# Reworking a nanobody against a DUF3717 domain protein, position by position

Target, a DUF3717 domain-containing protein from Burkholderia: MSTSGAERHTYTITEVEQSINFWRSRDDAADGAALRGPARSLADVYGLMIYEDAEVVYAVKLKPDQREALDKALATLHPNAG
Starting binder, a 119-residue nanobody (VHH): QVKLQESGGGLVQPGGSLRLSCASSVPLSILEIAGWYRQAPGKQRELVAGIISSGETKYADSVKGRFTISRDDAKNTVFLQMNSLTTEDTAVYYCNAVSFGIGIPEEYWGQGTQVTVSS

Predicted starting complex, target first:
Amino acid sequence: MSTSGAERHTYTITEVEQSINFWRSRDDAADGAALRGPARSLADVYGLMIYEDAEVVYAVKLKPDQREALDKALATLHPNAG
Amino acid sequence: QVKLQESGGGLVQPGGSLRLSCASSVPLSILEIAGWYRQAPGKQRELVAGIISSGETKYADSVKGRFTISRDDAKNTVFLQMNSLTTEDTAVYYCNAVSFGIGIPEEYWGQGTQVTVSS
């Protein structure tokens, strides 16, 4: 699957939250453990959005691994999104 | 169930200092976001300081340079060091945290601690 033809410009805080839960649910870590991997990286995005009172974040402000993590999660969660 | 308990509030003179503590019933490593909010009489609750799991901090403009948020994982406690206090800092201070539970983030609040800056 290619994401180059459907590049995102923004992500909502709800989409960031959904992506965190997507990656967390696929992690074998014990219940109650600290987030790791993509979920932990996206939790930083979520936290900064909360403190900035931001409803959206622009893709250009994200690290490449954060954008890739969001795009993969959202493509999986919303395969026919429109 | 996460529980947050504030302490360290009280009466202090202008120019003085206080250190607020927020004790967590769970290890801080599972709280992705922790912070302090305050509410003065007749005003809306506002962010004072926040710290995310990476250690990055955010401060309200009105407290920048005077307040410092920190966390101590060994004590399961988040601190707010408040220096150079003015009467405009008088408020109830609330500890806040967010943890990602199953399927949604869970937000937790303490009961609040009163800070009064008065001569």
């Amino acid at each position: 699957m290619s994401t180059s033809g459907a590049e995102r410009h923004t992500y909502t805080i709800t989409e960031v939250e959904q992506s965190i839960n997507f990656w967390r649910s696929r992690d074998d870590a014990a219940d109650g453990a600290a987030l790791r991997g993509p979920a932990r990286s996206l939790a930083d995005v979520y936290g900064l959005m909360i403190y900035e009172d931001a409803e959206v974040v622009y893709a250009v402000k994200l690290k490449p691994d954060q954008r890739e993590a969001l795009d993969k999660a959202l493509a999986t969660l919303h395969p026919n999104a429109g | 169930q996460v529980k947050l308990q504030e302490s360290g509030g009280g009466l202090v003179q202008p120019g003085g200092s206080l250190r607020l503590s927020c004790a967590s019933s769970v290890p801080l490593s599972i709280l992705e976001i922790a912070g302090w909010y305050r509410q003065a009489p007749g005003k809306q609750r506002e962010l004072v300081a926040g710290i995310i799991s990476s250690g990055e901090t955010k401060y309200a403009d009105s407290v920048k340079g005077r307040f410092t948020i920190s966390r101590d994982d060994a004590k399961n406690t988040v601190f707010l060091q408040m220096n150079s206090l003015t009467t405009e800092d008088t408020a109830v201070y609330y500890c806040n945290a967010v943890s990602f539970g199953i399927g949604i983030p869970e937000e937790y609040w303490g009961q609040g601690t009163q800070v009064t800056v008065s001569s």

Nothing here was measured in a lab: the structures and the binding outcomes are all computed. Numbers simply count along each chain as shown, so they won't match standard antibody schemes.

## The site

The target's surface combined helical residues (Glu17, Ile20, Asn21 and Arg24, then Ala43 through Glu52) with a loop spanning Ala30 to Leu35. It was greasy around Ile20, Leu35, Tyr46 and Tyr51, with charge at Glu17, Arg24, Arg40 and Asp44. In the starting model, the binder's CDR1 and CDR2 mostly covered the second helical stretch, while Phe100 in CDR3 sat among Ile20, Leu35 and Tyr46. Each variant below was compared with the incumbent, the best design up to that point.

## CDR2 and the end of CDR3

The first variant put lysine in place of Ile51, alanine in place of Ser53 and threonine in place of Pro105. Its affinity for the target was estimated to be higher than the incumbent's. In CDR2, Lys51 made a backbone hydrogen bond to the target's Tyr51, while Ala53 gave up hydrogen bonds to Arg40 and Asp44. In CDR3, Pro105 had packed on Glu17 and Tyr46; Thr105 hydrogen-bonded to Glu17 and Asn21 instead. That hydroxyl probably suited a polar patch, but the three substitutions can't be separated. All three were carried forward.

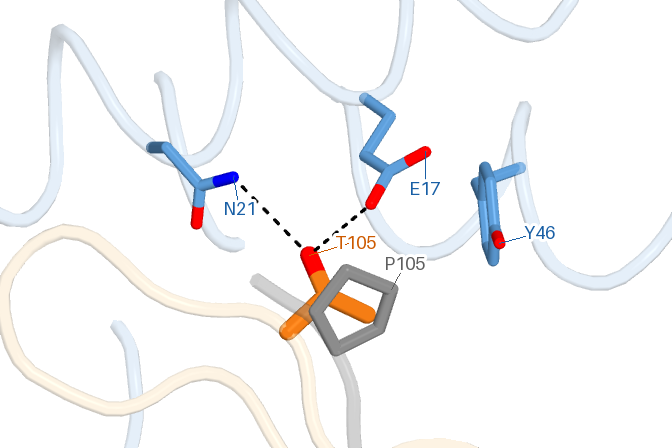
Threonine in place of Pro105, with target residues Glu17, Asn21 and Tyr46; the old side chain is gray, the new one orange and the target blue. Each close-up shows one of several predicted models, with close polar atoms joined by dashes; the discussion ignores those that don't recur across predictions.

## Position 100 and its neighbours

Next came aspartate in place of Ser29 (CDR1) with leucine in place of Phe100 (CDR3). Once these were introduced, the binder became a far weaker one by prediction. Asp29 still only grazed the target's Ala34, and Leu100 kept Phe100's contacts with Ile20, Leu35, Ala43 and Tyr46, plus the backbone hydrogen bond to Arg24. The contact list hardly explains so large a drop; losing the aromatic ring may be part of it. The incumbent stayed.

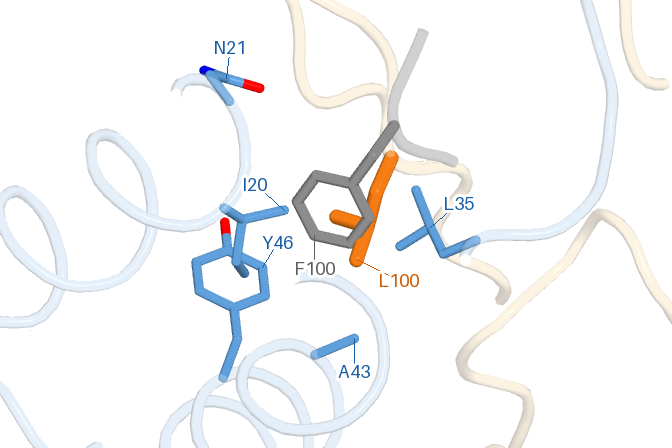
Leucine in place of Phe100, with target residues Ile20, Asn21, Leu35, Ala43 and Tyr46.

So here's the deal with the variant carrying asparagine in place of Ser54, in CDR2: it was predicted to bind the target worse. Ser54 had made a backbone hydrogen bond to the target's Asp44, and Asn54 only packed against that residue. Ile30 also lost its contact with Ala33. The missing hydrogen bond is a plausible reason. The incumbent stayed.

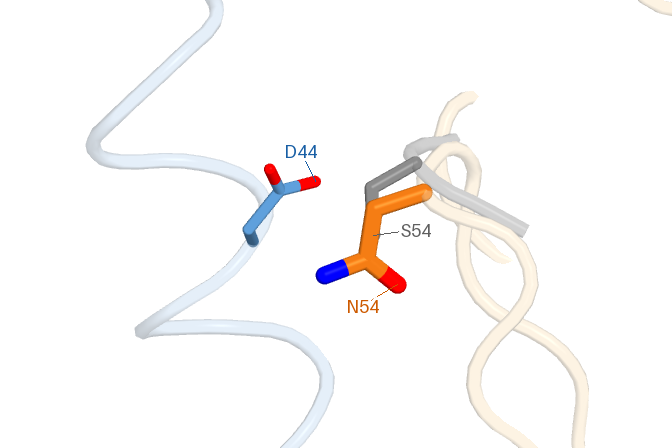
Asparagine in place of Ser54, with target residue Asp44.

The next variant had glutamate in place of Ile33 (CDR1) and aspartate in place of Gly101 (CDR3). Its affinity was estimated to be far lower than the incumbent's. Ile33 had nestled against Tyr46, Gly47 and Tyr51, while Gly101 lightly touched Asn21 and Arg24. The model couldn't place the variant reliably, so there are no new contacts to read. An acid in Ile33's greasy spot looks costly, though this pair doesn't isolate it. Neither was kept.

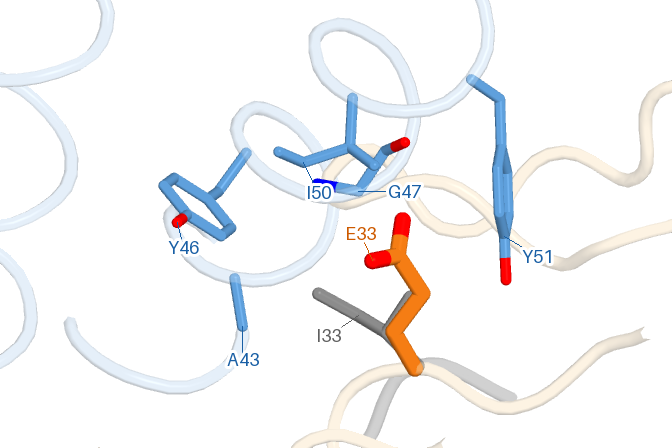
Glutamate in place of Ile33, laid onto the earlier design's pose, with target residues Ala43, Tyr46, Gly47, Ile50 and Tyr51.

Then arginine went in place of Phe100, alone. With it, the binder became a far weaker one, according to the prediction. Phe100 had been packed among Ile20, Leu35, Ala43 and Tyr46; with arginine, no trustworthy pose came back. A positive charge probably fits poorly in such a non-polar pocket. The incumbent stayed.

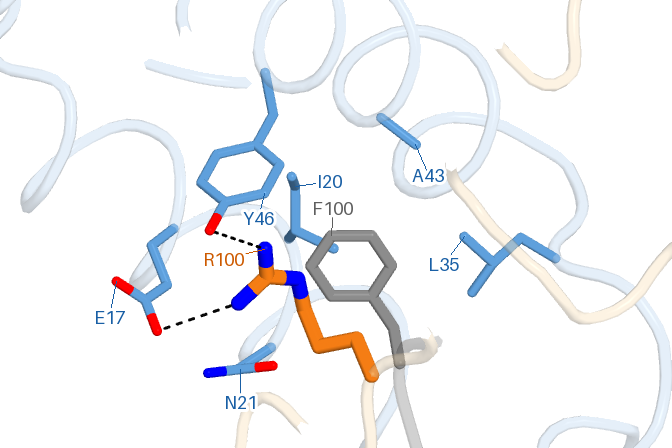
Arginine in place of Phe100, with target residues Glu17, Ile20, Asn21, Leu35, Ala43 and Tyr46.

Asparagine in place of Ser54 returned, now with glutamine in place of Gly101 and tyrosine in place of Ile102. So here's the deal with that variant: it was predicted to bind the target about the same. Asn54 again swapped the backbone hydrogen bond to Asp44 for packing. Gln101 hydrogen-bonded to Arg24 and to the backbones of Gly32 and Ala33, whereas Tyr102 kept only Asp31 of Ile102's three contacts (Arg24, Ser25, Asp31). The new polar contacts may have offset the losses. With no gain, nothing was carried forward.

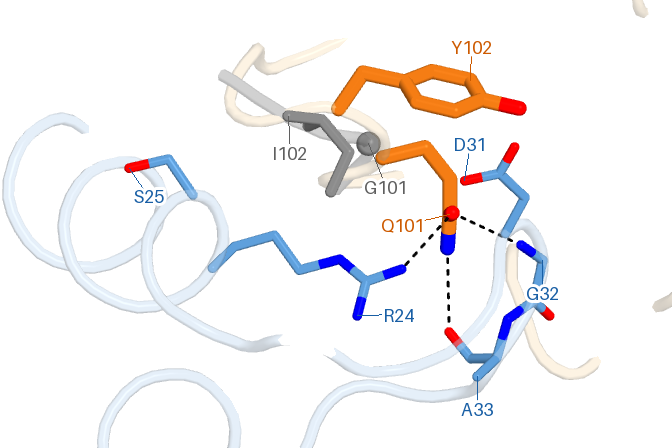
Glutamine in place of Gly101 and tyrosine in place of Ile102, with target residues Arg24, Ser25, Asp31, Gly32 and Ala33.

## CDR2 against Tyr51 and Asp44

The next variant had lysine in place of Gly50 (CDR2) and valine in place of Ile102 (CDR3). Its affinity was estimated to be far lower than the incumbent's. Gly50 had only brushed the target's Tyr51, and Ile102 had packed on Arg24, Ser25 and Asp31. No dependable pose emerged. A long, charged side chain where there had been none is the likelier suspect, but the pair wasn't split. The incumbent stayed.

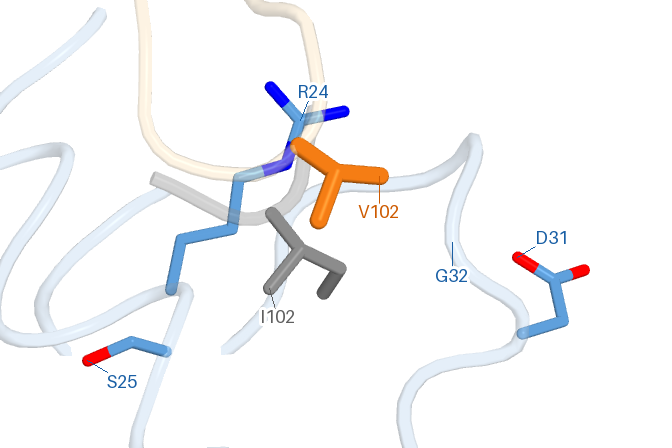
Valine in place of Ile102, with target residues Arg24, Ser25, Asp31 and Gly32.

Tryptophan in place of Gly50 was tried by itself. Once it was introduced, the binder became, by prediction, far weaker. Trp50 did pack on Ile50 and Tyr51. Meanwhile Ile33 and Ile52 lost their contacts with Tyr51, and Ala34 lost its backbone hydrogen bond there. The bulk probably pushed better-placed neighbours off that tyrosine. The incumbent stayed.

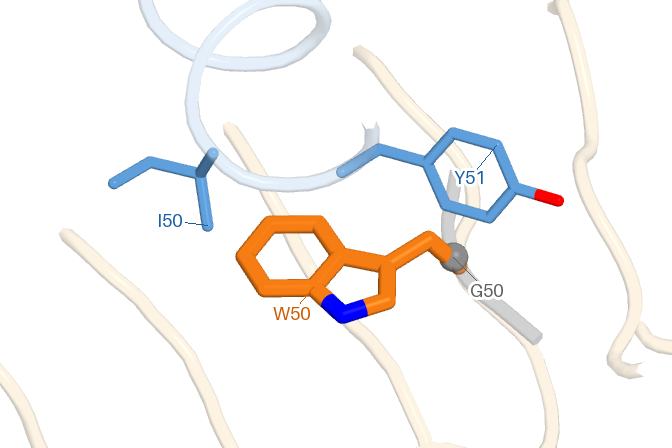
Tryptophan in place of Gly50, with target residues Ile50 and Tyr51.

Three CDR2 substitutions followed: tyrosine in place of Ile52, glutamate in place of Ser54 and proline in place of Glu56. So here's the deal with this variant: it was predicted to bind the target far worse. Tyr52 still packed on Asp44, Gly47, Leu48 and Tyr51, and Glu54 gained a salt bridge with Arg40. Against that, Ser54's backbone hydrogen bond to Asp44 and Glu56's packing on Leu48 were gone. Those losses may matter, but no single substitution can be blamed. None was kept.

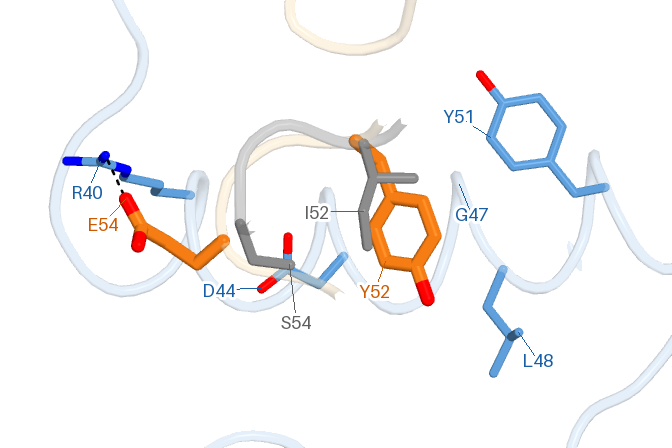
Tyrosine in place of Ile52 and glutamate in place of Ser54, with target residues Arg40, Asp44, Gly47, Leu48 and Tyr51.

## CDR3 in the greasy pocket

Isoleucine in place of Phe100 came alone. Its affinity was estimated to be far lower than the incumbent's. Ile100 still packed on Ile20, Ala43 and Tyr46, but lost Leu35 and the backbone hydrogen bond to Arg24. Contacts elsewhere shifted too, including Thr105's packing on Glu17. The smaller, non-aromatic side chain probably filled the pocket less well. The incumbent stayed.

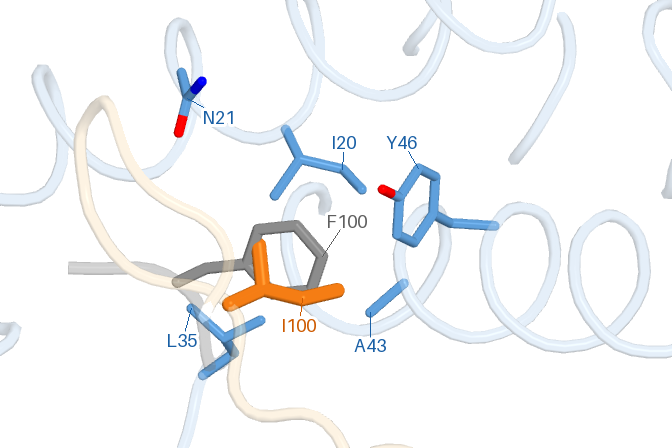
Isoleucine in place of Phe100, with target residues Ile20, Asn21, Leu35, Ala43 and Tyr46.

Next up were alanine in place of Ile52, tyrosine in place of Phe100 and arginine in place of Thr105. With all three, the binder became a far weaker one in the prediction. The incumbent's packing by Ile52 and Phe100, and Thr105's hydrogen bonds to Glu17 and Asn21, had no reliable replacements, because the pose itself wasn't credible. Alanine's small size could account for some of the loss, but the trio leaves that open. None was kept.

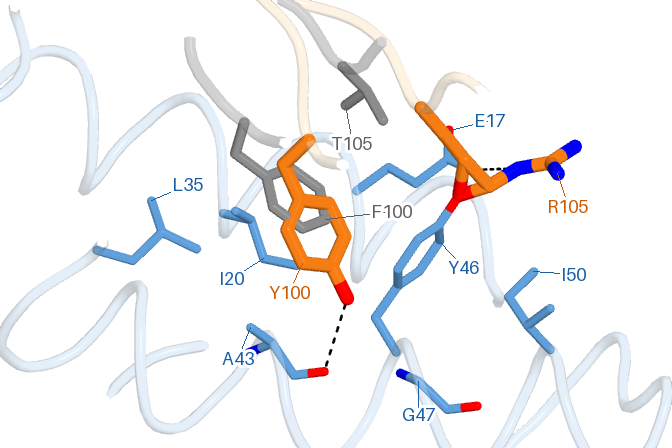
Tyrosine in place of Phe100 and arginine in place of Thr105, with target residues Glu17, Ile20, Leu35, Ala43, Tyr46, Gly47 and Ile50.

Then leucine went in place of Ile52 (CDR2) and alanine in place of Gly101 (CDR3). So here's the deal with this variant: it was predicted to bind the target better. Leu52 held on to Gly47, Leu48 and Tyr51 while dropping Asp44. Ala101 formed a backbone-to-backbone hydrogen bond with Gly32, though Ile102 lost Arg24 and Asp31. Leucine kept the spot greasy, and the new hydrogen bond may have helped; the credit can't be divided. Both joined the incumbent.

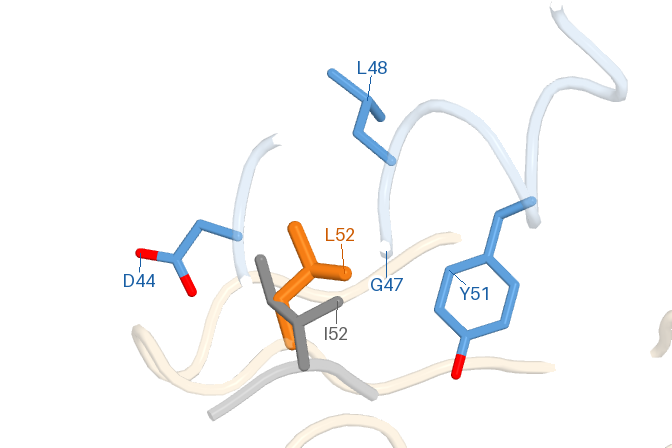
Leucine in place of Ile52, with target residues Asp44, Gly47, Leu48 and Tyr51.

The following variant combined alanine in place of Gly50, isoleucine in place of Phe100 and glutamine in place of Ile104. Its affinity was estimated to be far lower than the incumbent's. Ile100 kept the backbone hydrogen bond to Arg24 this time but again lost Leu35. Ala34's backbone hydrogen bond to Tyr51 and Ala101's to Gly32 also vanished. Isoleucine had already done badly alone at position 100, so it is a reasonable suspect here, not a proven one. The incumbent stayed.

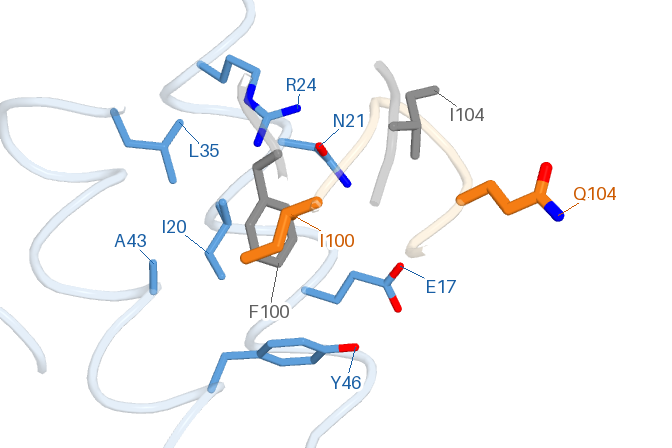
Isoleucine in place of Phe100 and glutamine in place of Ile104, with target residues Glu17, Ile20, Asn21, Arg24, Leu35, Ala43 and Tyr46.

Tryptophan in place of Phe100 was a single substitution. Once it was introduced, the binder became, by prediction, a tighter one. Trp100 kept Ile20, Leu35, Tyr46 and the backbone hydrogen bond to Arg24, then added packing on Ala43 and a side-chain hydrogen bond to Asn21. Thr105 gained a backbone hydrogen bond to Asn21 as well. A larger aromatic that can also hydrogen-bond seems to suit this mixed pocket. Trp100 was carried forward.

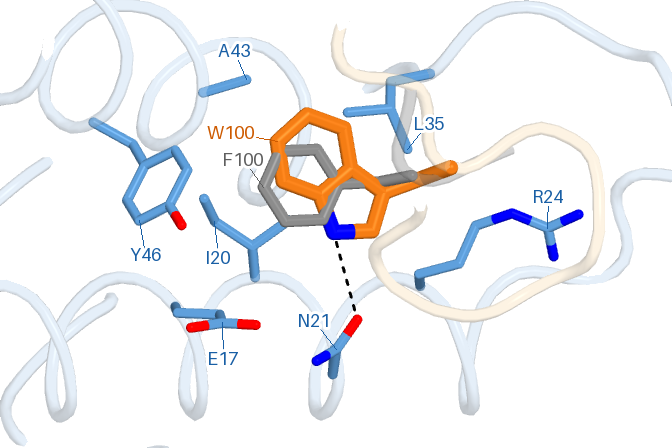
Tryptophan in place of Phe100, with target residues Glu17, Ile20, Asn21, Arg24, Leu35, Ala43 and Tyr46.

## CDR1 on the second helical stretch

Glutamate in place of Ile33 was now tested alone. So here's the deal with this variant: it was predicted to bind the target far worse. Ile33's packing on Tyr46, Gly47 and Tyr51 had no dependable counterpart, since the pose was again unreliable. A charged side chain probably pays too much to sit in that mostly non-polar spot. The incumbent stayed.

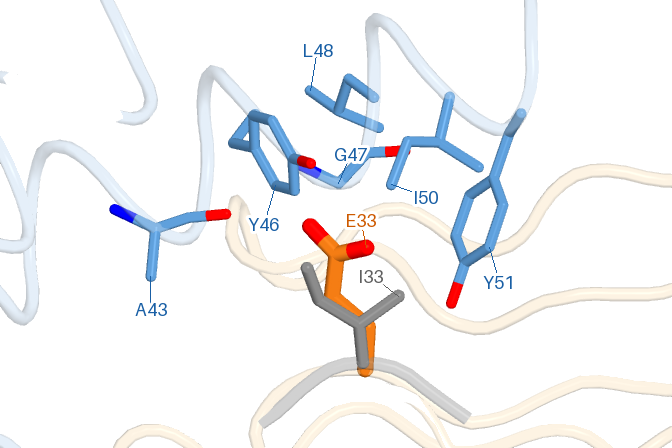
Glutamate in place of Ile33, laid onto the earlier design's pose, with target residues Ala43, Tyr46, Gly47, Leu48, Ile50 and Tyr51.

Aspartate in place of Glu32, also in CDR1, came next. Its affinity was estimated to be lower than the incumbent's. Glu32 had hydrogen-bonded to the backbone of Leu35 and packed on Leu35 and Ala43; Asp32 kept only the Leu35 packing. Ile33 also lost Tyr46 and Gly47, despite new backbone hydrogen bonds from Ala53 and Ser54 to Asp44. The charge was unchanged, so the shorter reach is the likely problem. The incumbent stayed.

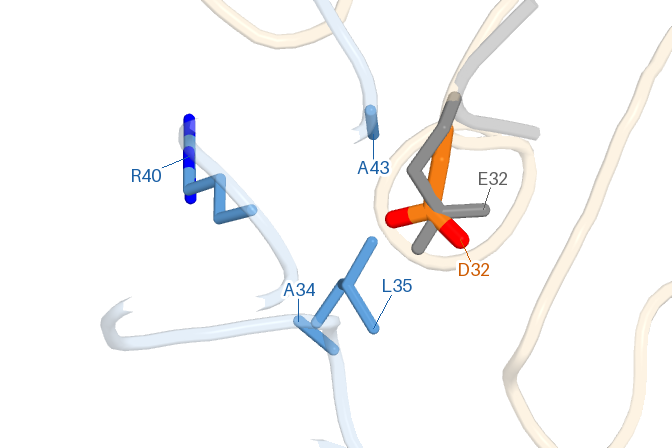
Aspartate in place of Glu32, with target residues Ala34, Leu35, Arg40 and Ala43.

The next variant carried histidine in place of Ile33, tyrosine in place of Ser54 and phenylalanine in place of Val98. With these, the binder became far weaker, again by prediction. His33 hydrogen-bonded to the backbone of Ala43 but lost Tyr46 and Tyr51. Tyr54 traded a hydrogen bond to Asp44 for one to Arg40, and Phe98 packed on Ile50. Trp100 lost its hydrogen bond to Asn21. A more polar side chain at position 33 may have hurt, but the trio hides its share. None was kept.

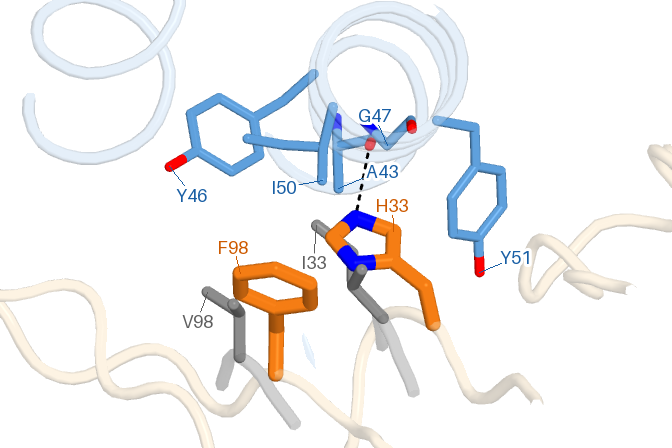
Histidine in place of Ile33 and phenylalanine in place of Val98, with target residues Ala43, Tyr46, Gly47, Ile50 and Tyr51.

## The polar edge around Asp44 and Glu17

Here serine went in place of Ala53 (CDR2) and phenylalanine in place of Ile104 (CDR3). So here's the deal with this variant: it was predicted to bind the target far worse. Ser53 gained hydrogen bonds to Arg40 and Asp44, and Phe104 gained a backbone one to Asn21. But Trp100 lost its hydrogen bond to Asn21, and Ala101 lost its own to Gly32. Bulkier Phe104 may have disturbed CDR3, though the contacts don't settle it. The incumbent stayed.

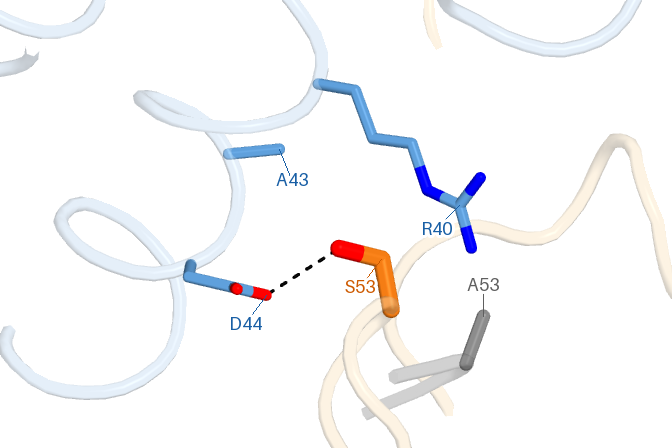
Serine in place of Ala53, with target residues Arg40, Ala43 and Asp44.

Glutamate in place of Ser54 was then paired with methionine in place of Thr105. The pair's affinity was estimated to be lower than the incumbent's. Glu54 gained a salt bridge with Arg40 but sat near the like-charged Asp44. Met105 kept its packing on Glu17 and backbone hydrogen bond to Asn21, yet lost Thr105's side-chain hydrogen bonds to both. Methionine can't replace that hydroxyl, which may explain part of the drop. Neither was kept.

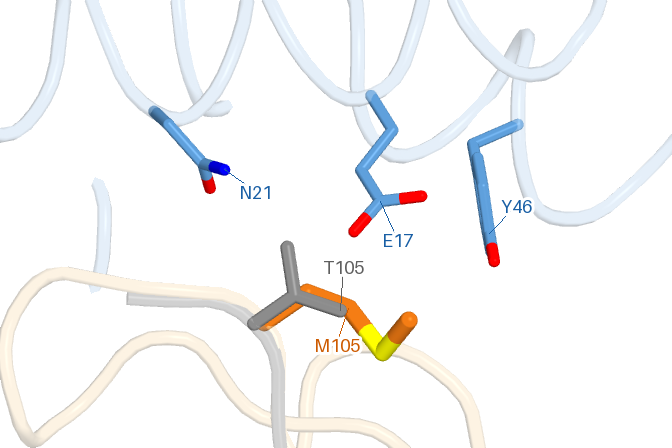
Methionine in place of Thr105, with target residues Glu17, Asn21 and Tyr46.

## The design that came out on top

The best design overall was the one with tryptophan at position 100, alongside Lys51, Leu52, Ala53, Ala101 and Thr105. It was predicted to bind far better than the starting nanobody, with a confidently modelled interface.

Best design: QVKLQESGGGLVQPGGSLRLSCASSVPLSILEIAGWYRQAPGKQRELVAGKLASGETKYADSVKGRFTISRDDAKNTVFLQMNSLTTEDTAVYYCNAVSWAIGITEEYWGQGTQVTVSS

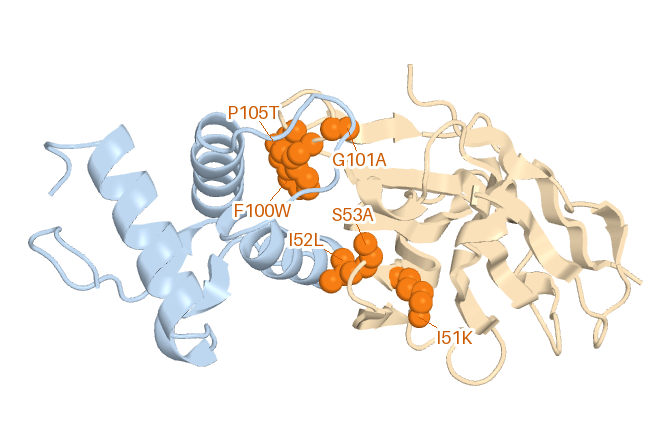
The whole complex, target in pale blue and binder in pale orange, with the side chains that differ from the start as orange spheres.

## What this target wants from a binder

The predictions favor a large aromatic at position 100, set among Ile20, Leu35, Ala43 and Tyr46. Tryptophan beat phenylalanine, while isoleucine and arginine alone fell far behind; leucine and tyrosine were tried only in company, and both of those variants lost.

Position 33 favors a greasy side chain against Tyr46, Gly47 and Tyr51: glutamate alone was very costly, and histidine lost in a group. Position 32 favors glutamate over the shorter aspartate. Gly50 is best left alone, since tryptophan there was harmful, and lysine and alanine appeared only in losing combinations.

The rest is less certain. Leucine at position 52 and alanine at 101 arrived together, as did Lys51, Ala53 and Thr105, so their separate values are unknown. Threonine at 105 fits the polar pair Glu17 and Asn21, and both variants that replaced it lost, though never by that change alone. Serine at 54 looks preferable beside Asp44: asparagine alone was worse, although it broke even alongside other changes.

Above all, the predictions warn against putting charge into the greasy pockets or bulk beside Tyr51, and against counting new contacts as a gain without checking which old ones they cost.